Designing a nanobody against a bacterial carbonic anhydrase

The target was a bacterial carbonic anhydrase with this sequence: MNEIEQLLENNRKWSERTTKVTPDFFASLAKQQSPKFLWIGCSDSRVPANQIVDLPPGEVFVHRNVANLVVHTDFNCLSVLQFAVDVLKVEHVIVCGHYGCGGINAALQSEPLNLGLVDNWLGHIRDIASKHEKELSKLSGAAKSARLCEINVLEQTENVKRNAIVRNAITRGQKLKIHSWVYSLKNGLVTDLSVD

The starting nanobody, numbered sequentially like the target, was: QVQLQESGGGLVQAGGSLRLSCAASGTSISFKAMGWYRQAPGKQREWVAGIAGSGDAFYADFVKGRFTISRDNAKNTVFLQMNSLKPEDTAVYYCNRGVNFLRPSNGPWGKGTQVTVSS

Structure prediction before any mutation:
Amino acid sequence: MNEIEQLLENNRKWSERTTKVTPDFFASLAKQQSPKFLWIGCSDSRVPANQIVDLPPGEVFVHRNVANLVVHTDFNCLSVLQFAVDVLKVEHVIVCGHYGCGGINAALQSEPLNLGLVDNWLGHIRDIASKHEKELSKLSGAAKSARLCEINVLEQTENVKRNAIVRNAITRGQKLKIHSWVYSLKNGLVTDLSVD
Amino acid sequence: QVQLQESGGGLVQAGGSLRLSCAASGTSISFKAMGWYRQAPGKQREWVAGIAGSGDAFYADFVKGRFTISRDNAKNTVFLQMNSLKPEDTAVYYCNRGVNFLRPSNGPWGKGTQVTVSS
Repeated sequence: MNEIEQLLENNRKWSERTTKVTPDFFASLAKQQSPKFLWIGCSDSRVPANQIVDLPPGEVFVHRNVANLVVHTDFNCLSVLQFAVDVLKVEHVIVCGHYGCGGINAALQSEPLNLGLVDNWLGHIRDIASKHEKELSKLSGAAKSARLCEINVLEQTENVKRNAIVRNAITRGQKLKIHSWVYSLKNGLVTDLSVD
Repeated sequence: QVQLQESGGGLVQAGGSLRLSCAASGTSISFKAMGWYRQAPGKQREWVAGIAGSGDAFYADFVKGRFTISRDNAKNTVFLQMNSLKPEDTAVYYCNRGVNFLRPSNGPWGKGTQVTVSS
């Protein structure tokens, strides 16, 4: 059995186990989705939203890209944001980065990757690093990488807050909060970057 | 009514060890960054170590390898294990629930705990 055939077999087994444990699981999902959360996270294979927050399918609306960026002209990310806010009426948007992010580490290197589109995408992170150079210059190694991960999440969270989609929702009285999280690959725990 | 109470300081000979504690009240440290800072007479307060809400720990270059920061969220407490102490480590040590693991919040500081390392 090749790798793809094994995935199909795994899917059949998963569906059977899920139905045995919760007989109406799939029927309930098919009726509608009403998630309270939008997750904007990294594409890193180690950072799956539902598993991190221990929520089943249907509970989290998900967008992922390299380094969890929210770019003002990114039709893909912003279409997800608009659908989550205006149609699904999510109550929380979570921007979740992670320590050890490949995009963050690549952006800290002086040399480009010479991959084209990826280098242009990482340019957003390099601009953020340049803006915060005074703070970042005090750090080296893993601490510098970790701090830029956190700064990036805070900058992307600000981009979410400044977006007309979010501002209009708040102005019309919709319940909506924006959160800044960083996930640890070391132990699976989250840091909440919000100040009380 | 956020309060931070540092303890565990004292007089120790060079090469010795101390364990500092920071008990927080009026706020939860769960999922939040905490940091240790120190201030010697006539000097500015400087970052020593930080711990993310996740437990990931980070250290200033001058203390790496000798100190270990840790947390117990159930007790709302942060610790700094200080080994191989040097006279240069003499300072008042403060904890803070930081904006991040490096930068302290604008909130009030505690009284700190004095660490004195004799040669």

All structures and effects described here were predicted by computer and judged at the binding interface, and none was measured.

1. Carrying S54A in CDR2, the binder was unchanged in predicted binding from the parent sequence, which was kept. Serine had hydrogen-bonded through its backbone to the target's N187 and T191 while resting against L189, and alanine did the same. The hydroxyl therefore seemed dispensable. Elsewhere, the binder's K32 lost a hydrogen bond to target S194 and its A52 lost contact with target T191, at no evident cost.

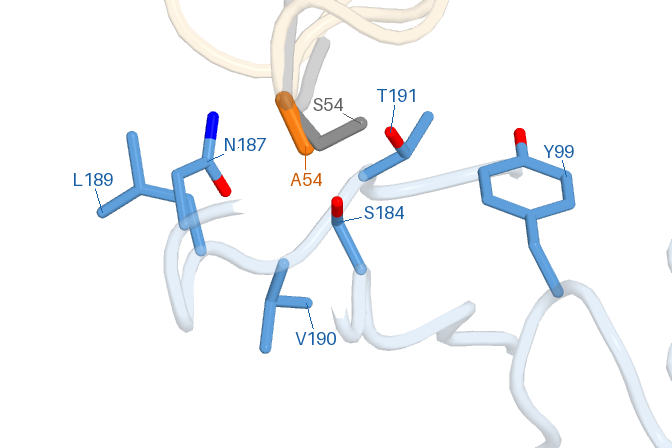
S54A beside target N187, L189 and T191, with the old side chain in gray, the new one in orange and the target's residues in blue. Only one of the repeated predictions is pictured each time, with dashes for its possible hydrogen bonds; only those that persist from model to model count as bonds in the text.

2. Computed against the parent sequence, S54R was strongly negative for binding and was dropped. The model could no longer place the nanobody reliably, so there were no new contacts to read. With the backbone at position 54 held close to target N187 and T191, a long, charged arginine may have had nowhere to go.

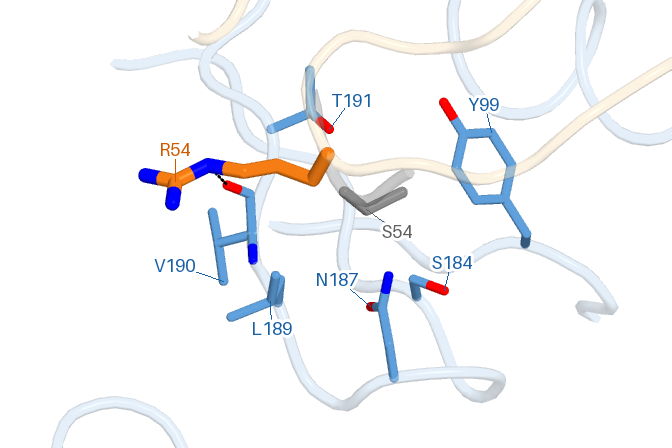
S54R with target N187, L189 and T191.

3. Computationally, the binder carrying F31K+S54L bound much less favorably than the parent sequence, and neither change was kept. F31, in CDR1, had made a backbone-to-backbone hydrogen bond with target D192, but this variant had no dependable binding position. Crowding by leucine at 54 would fit the arginine result, although the lysine could also have been responsible.

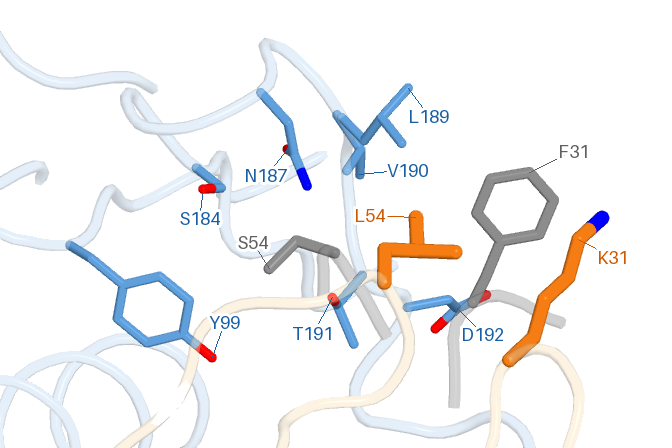
F31K+S54L with target N187, L189, T191 and D192.

4. With D56I+F101W, predicted binding was severely impaired, and the parent sequence stayed. In CDR2, D56 had lain against target Y99 and hydrogen-bonded to S184. In CDR3, F101 had covered the target's helical residues A146, R147 and E150. Isoleucine cannot make a side-chain hydrogen bond, and tryptophan needs more room than phenylalanine. Either could explain why no credible complex emerged.

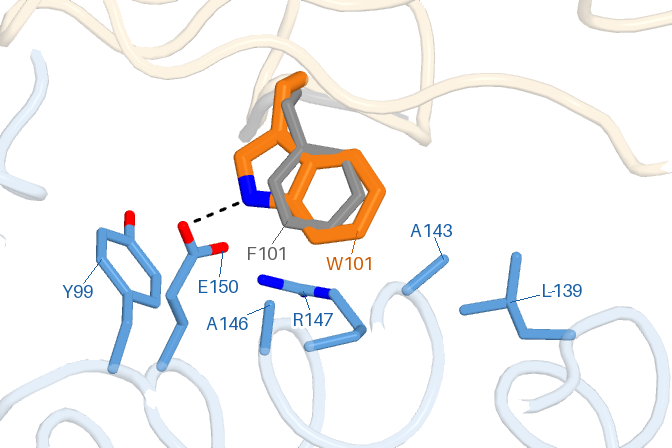
F101W with target A143, A146, R147 and E150.

5. The computed outcome for G55D+L102Y was positive for binding, and this variant became the parent sequence. In CDR2, G55 had made no consistent contact, while aspartate just reached target K186 and N187. In CDR3, tyrosine lay against target E135 and L139, as leucine had. The binder's S54 also gained a hydrogen bond to target T191, and its F101 reached target A143. An acid near a lysine is plausibly helpful, as is a polar-tipped ring on a partly greasy, partly charged patch, but neither change was tested alone.

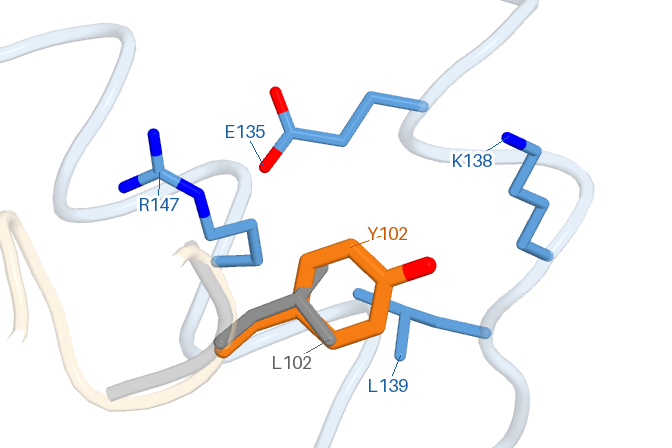
L102Y with target E135, K138, L139 and R147.

6. In the model, the binder carrying A52Y+D56R bound far less favorably than the parent sequence and was discarded. Both CDR2 residues had sat against target Y99, with D56 also bonded to S184. After the changes, the binding arrangement was too uncertain to interpret. Added bulk near the target's tyrosine or the charge reversal at 56 may have been the cause.

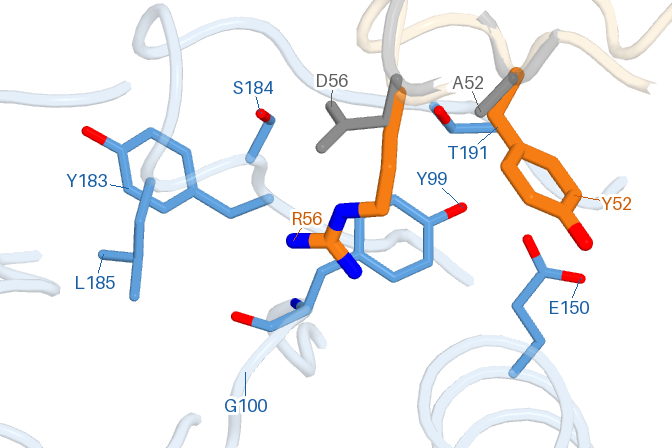
A52Y+D56R, laid onto the earlier design's pose, with target Y99, S184 and T191.

7. Carrying F58S in CDR2, the binder was heavily impaired in predicted binding, so phenylalanine stayed. Its ring had covered A142, A143 and A146 on a target helix, whereas serine only grazed A143. Alanines leave a shallow, nonpolar surface that a broad ring can probably cover much better than a small polar group. The binder's F101 also lost target A143, and its S54 lost a hydrogen bond to target T191. New contacts with target D192 and E150 did not compensate.

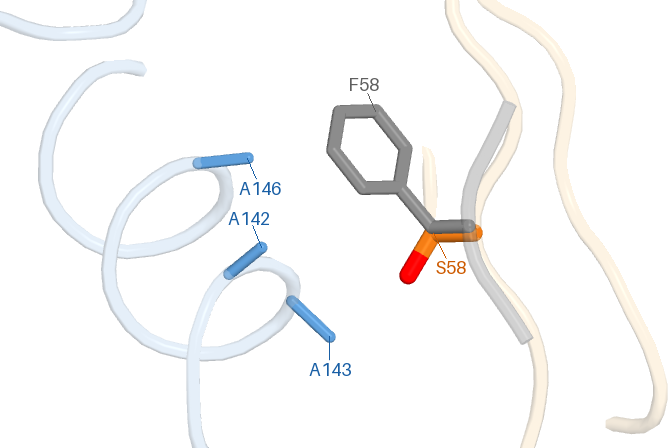
F58S with target A142, A143 and A146.

8. Set against the parent sequence, G53Y in CDR2 was computed to be negative for binding and was not kept. Glycine had hydrogen-bonded through its backbone to target T191. Tyrosine instead spread over the strand residues L189, V190 and T191, and both it and the neighboring binder residue S54 lost their backbone bonds to T191. S54 also left target L189. Despite a few new contacts elsewhere, the ring seemed to cost more in close backbone fit than it returned in buried surface.

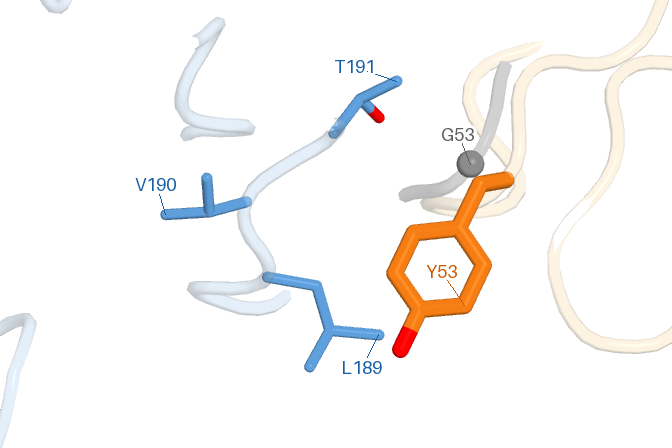
G53Y with target L189, V190 and T191.

9. Computationally, the binder carrying Y102E bound unfavorably compared with the parent sequence, which kept its tyrosine. The ring had rested against target E135 and L139. Glutamate gave up that packing and put a negative charge near E135, so repulsion and lost nonpolar contact probably both mattered. The binder's N100 gained contacts with target R147 and E150, but these were not enough.

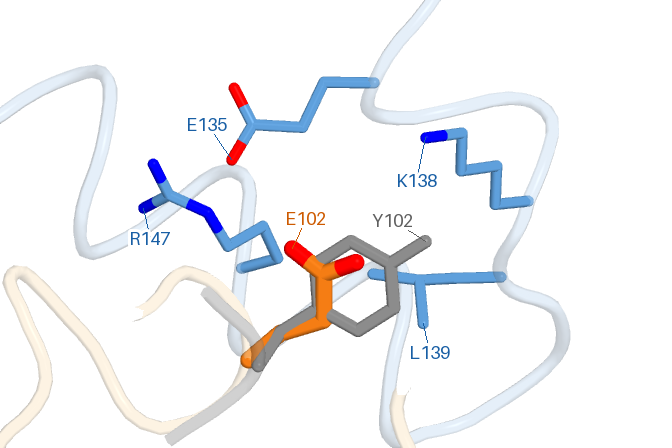
Y102E with target E135, K138, L139 and R147.

10. With F31S, the binder was improved in predicted binding, and the change entered the parent sequence. Phenylalanine had made the backbone hydrogen bond to target D192, while serine had no persistent contact. The binder's K32 also lost its hydrogen bond to target S194, and its R97 lost a salt bridge to target D196. These losses do not explain the improvement.

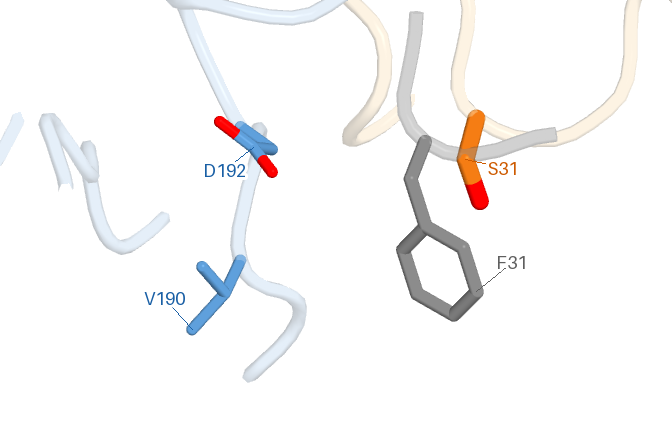
F31S with target V190 and D192.

11. The computed outcome for N100G in CDR3 was strongly positive for binding, and this variant became the parent sequence. Asparagine had leaned on target R147, whereas glycine only brushed R147, E150 and L193. The gains appeared in CDR1, where S31 formed the backbone bond to target D192, and K32 settled against that aspartate with a salt bridge. The binder's F58 lost target A142. Removing the side chain may have let CDR3 sit closer to the helix, or bend more freely, and so helped CDR1 seat itself.

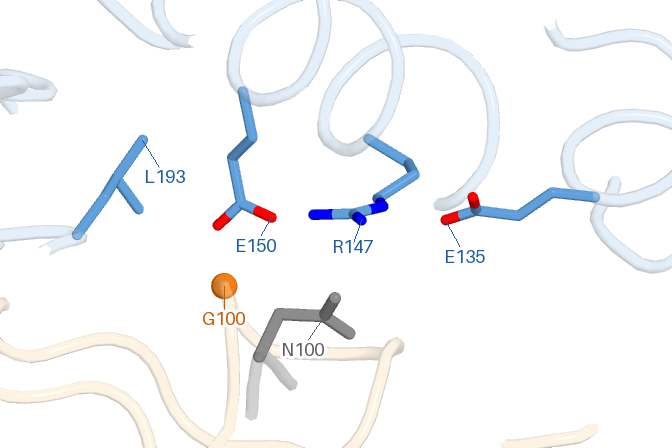
N100G with target R147, E150 and L193.

12. In the model, the binder carrying A33T in CDR1 bound comparably to the parent sequence, so alanine remained. Alanine had been at the fringe of target T191 and D192. Threonine extended that light contact to E150 and L193 but formed nothing firm. There seemed to be room for a slightly larger residue, with little to gain from it.

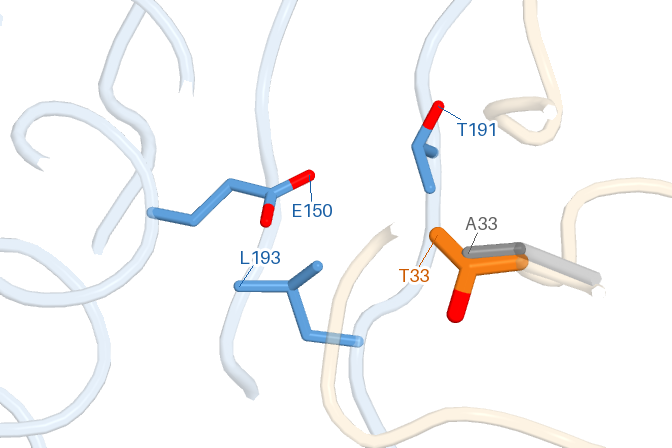
A33T with target E150, T191 and L193.

13. Carrying R97F in CDR3, the binder was essentially unchanged in predicted binding, and the change was set aside. Arginine had only skimmed target S194, V195 and D196, and phenylalanine made no lasting contact. The binder's K32 also lost its packing against target D192. The arginine's earlier salt bridge was already gone, which may be why its charge was not missed.

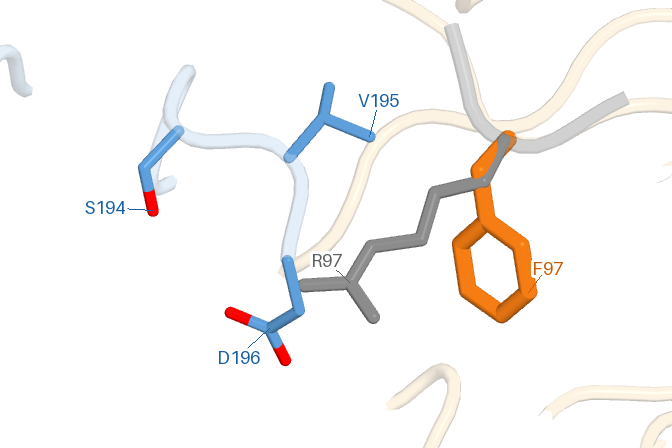
R97F with target S194, V195 and D196.

14. Computed against the parent sequence, S31E was flat for binding, and serine was retained. Glutamate kept the same backbone hydrogen bond to target D192. An acid beside an aspartate might have been expected to repel it, so the side chain probably pointed away.

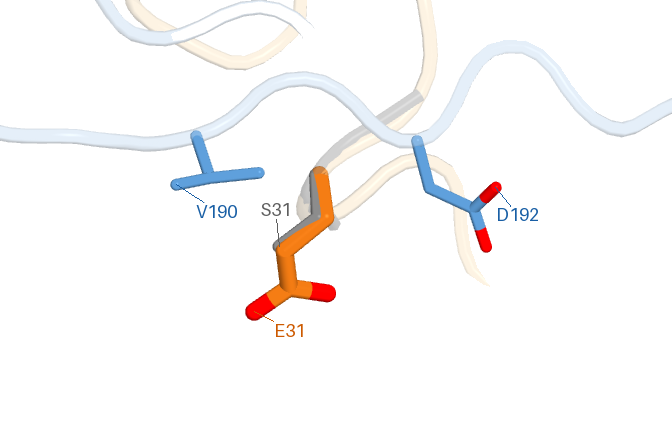
S31E with target V190 and D192.

15. Computationally, the binder carrying G100Y bound much less favorably than the parent sequence, and glycine stayed. Tyrosine replaced glycine's faint contacts with packing against target R147, L154 and L193. However, the flanking binder residues lost backbone hydrogen bonds, V99 to target R147 and F101 to target E150, and K32 lost its packing against target D192. The ring likely wedged the loop away from the helix, which would also fit glycine's advantage over asparagine.

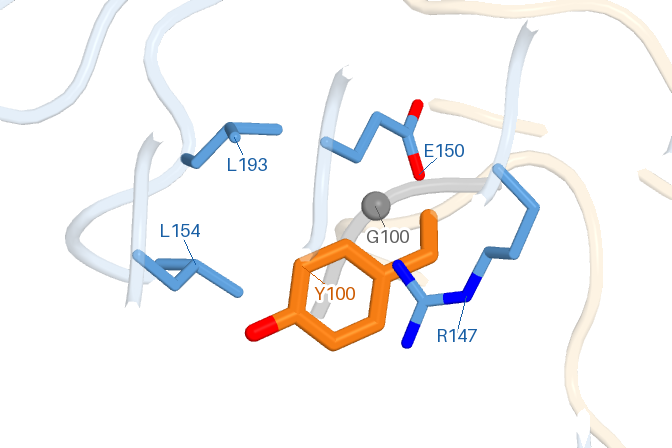
G100Y with target R147, E150, L154 and L193.

16. With S31Y, predicted binding was about the same, and the parent sequence was kept. Tyrosine preserved the backbone bond to target D192, and a new salt bridge between binder D56 and target K186 brought no clear benefit. Since a ring was tolerated here, the earlier gain from F31S was probably not a simple matter of size.

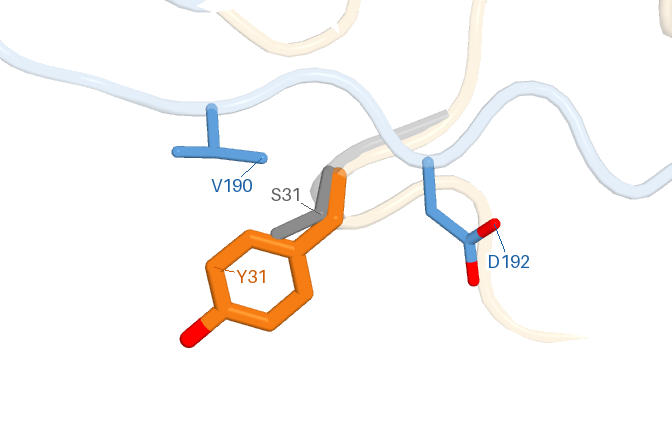
S31Y with target V190 and D192.

The best design overall combined F31S+G55D+N100G+L102Y. It was predicted to bind far better than the starting nanobody, with a confidently modelled interface.

Its sequence was: QVQLQESGGGLVQAGGSLRLSCAASGTSISSKAMGWYRQAPGKQREWVAGIAGSDDAFYADFVKGRFTISRDNAKNTVFLQMNSLKPEDTAVYYCNRGVGFYRPSNGPWGKGTQVTVSS

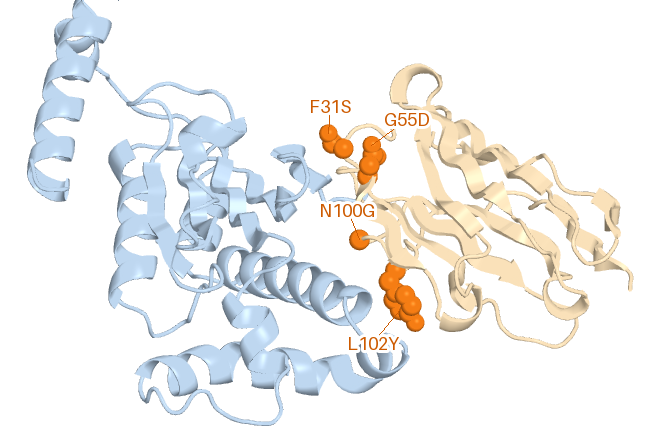
The final complex, with the target in pale blue, the binder in pale orange and the side chains that differ from the start as orange spheres.

For this target, the predictions favored small binder residues where the backbone came close, with aromatic rings nearby. Glycine at 53 and serine or alanine at 54 allowed backbone hydrogen bonds to target T191 and, from 54, N187. Glycine at 100 accompanied backbone bonds from its neighbors to target R147 and E150. Bulky residues fared worse at all three positions, even when they added contacts of their own.

The favored rings were the binder's F58 and F101, over the target helix around A143 and A146, and Y102, against target E135 and L139. Tyrosine's advantage over leucine was never separated from G55D. A small polar residue at 58 and an acid at 102 were disfavored.

The binder's K32 supplied a positive charge for target D192, while its A52 and D56 sat against target Y99. These are sensible to keep, though K32 was never varied and 52, 56 and 101 were changed only in pairs. Positions 33 and 97 tolerated the changes tried, and in the final background 31 accepted serine, glutamate or tyrosine. Above all, the predictions favored keeping CDR2 and CDR3 close enough to the target for their backbones to hydrogen-bond.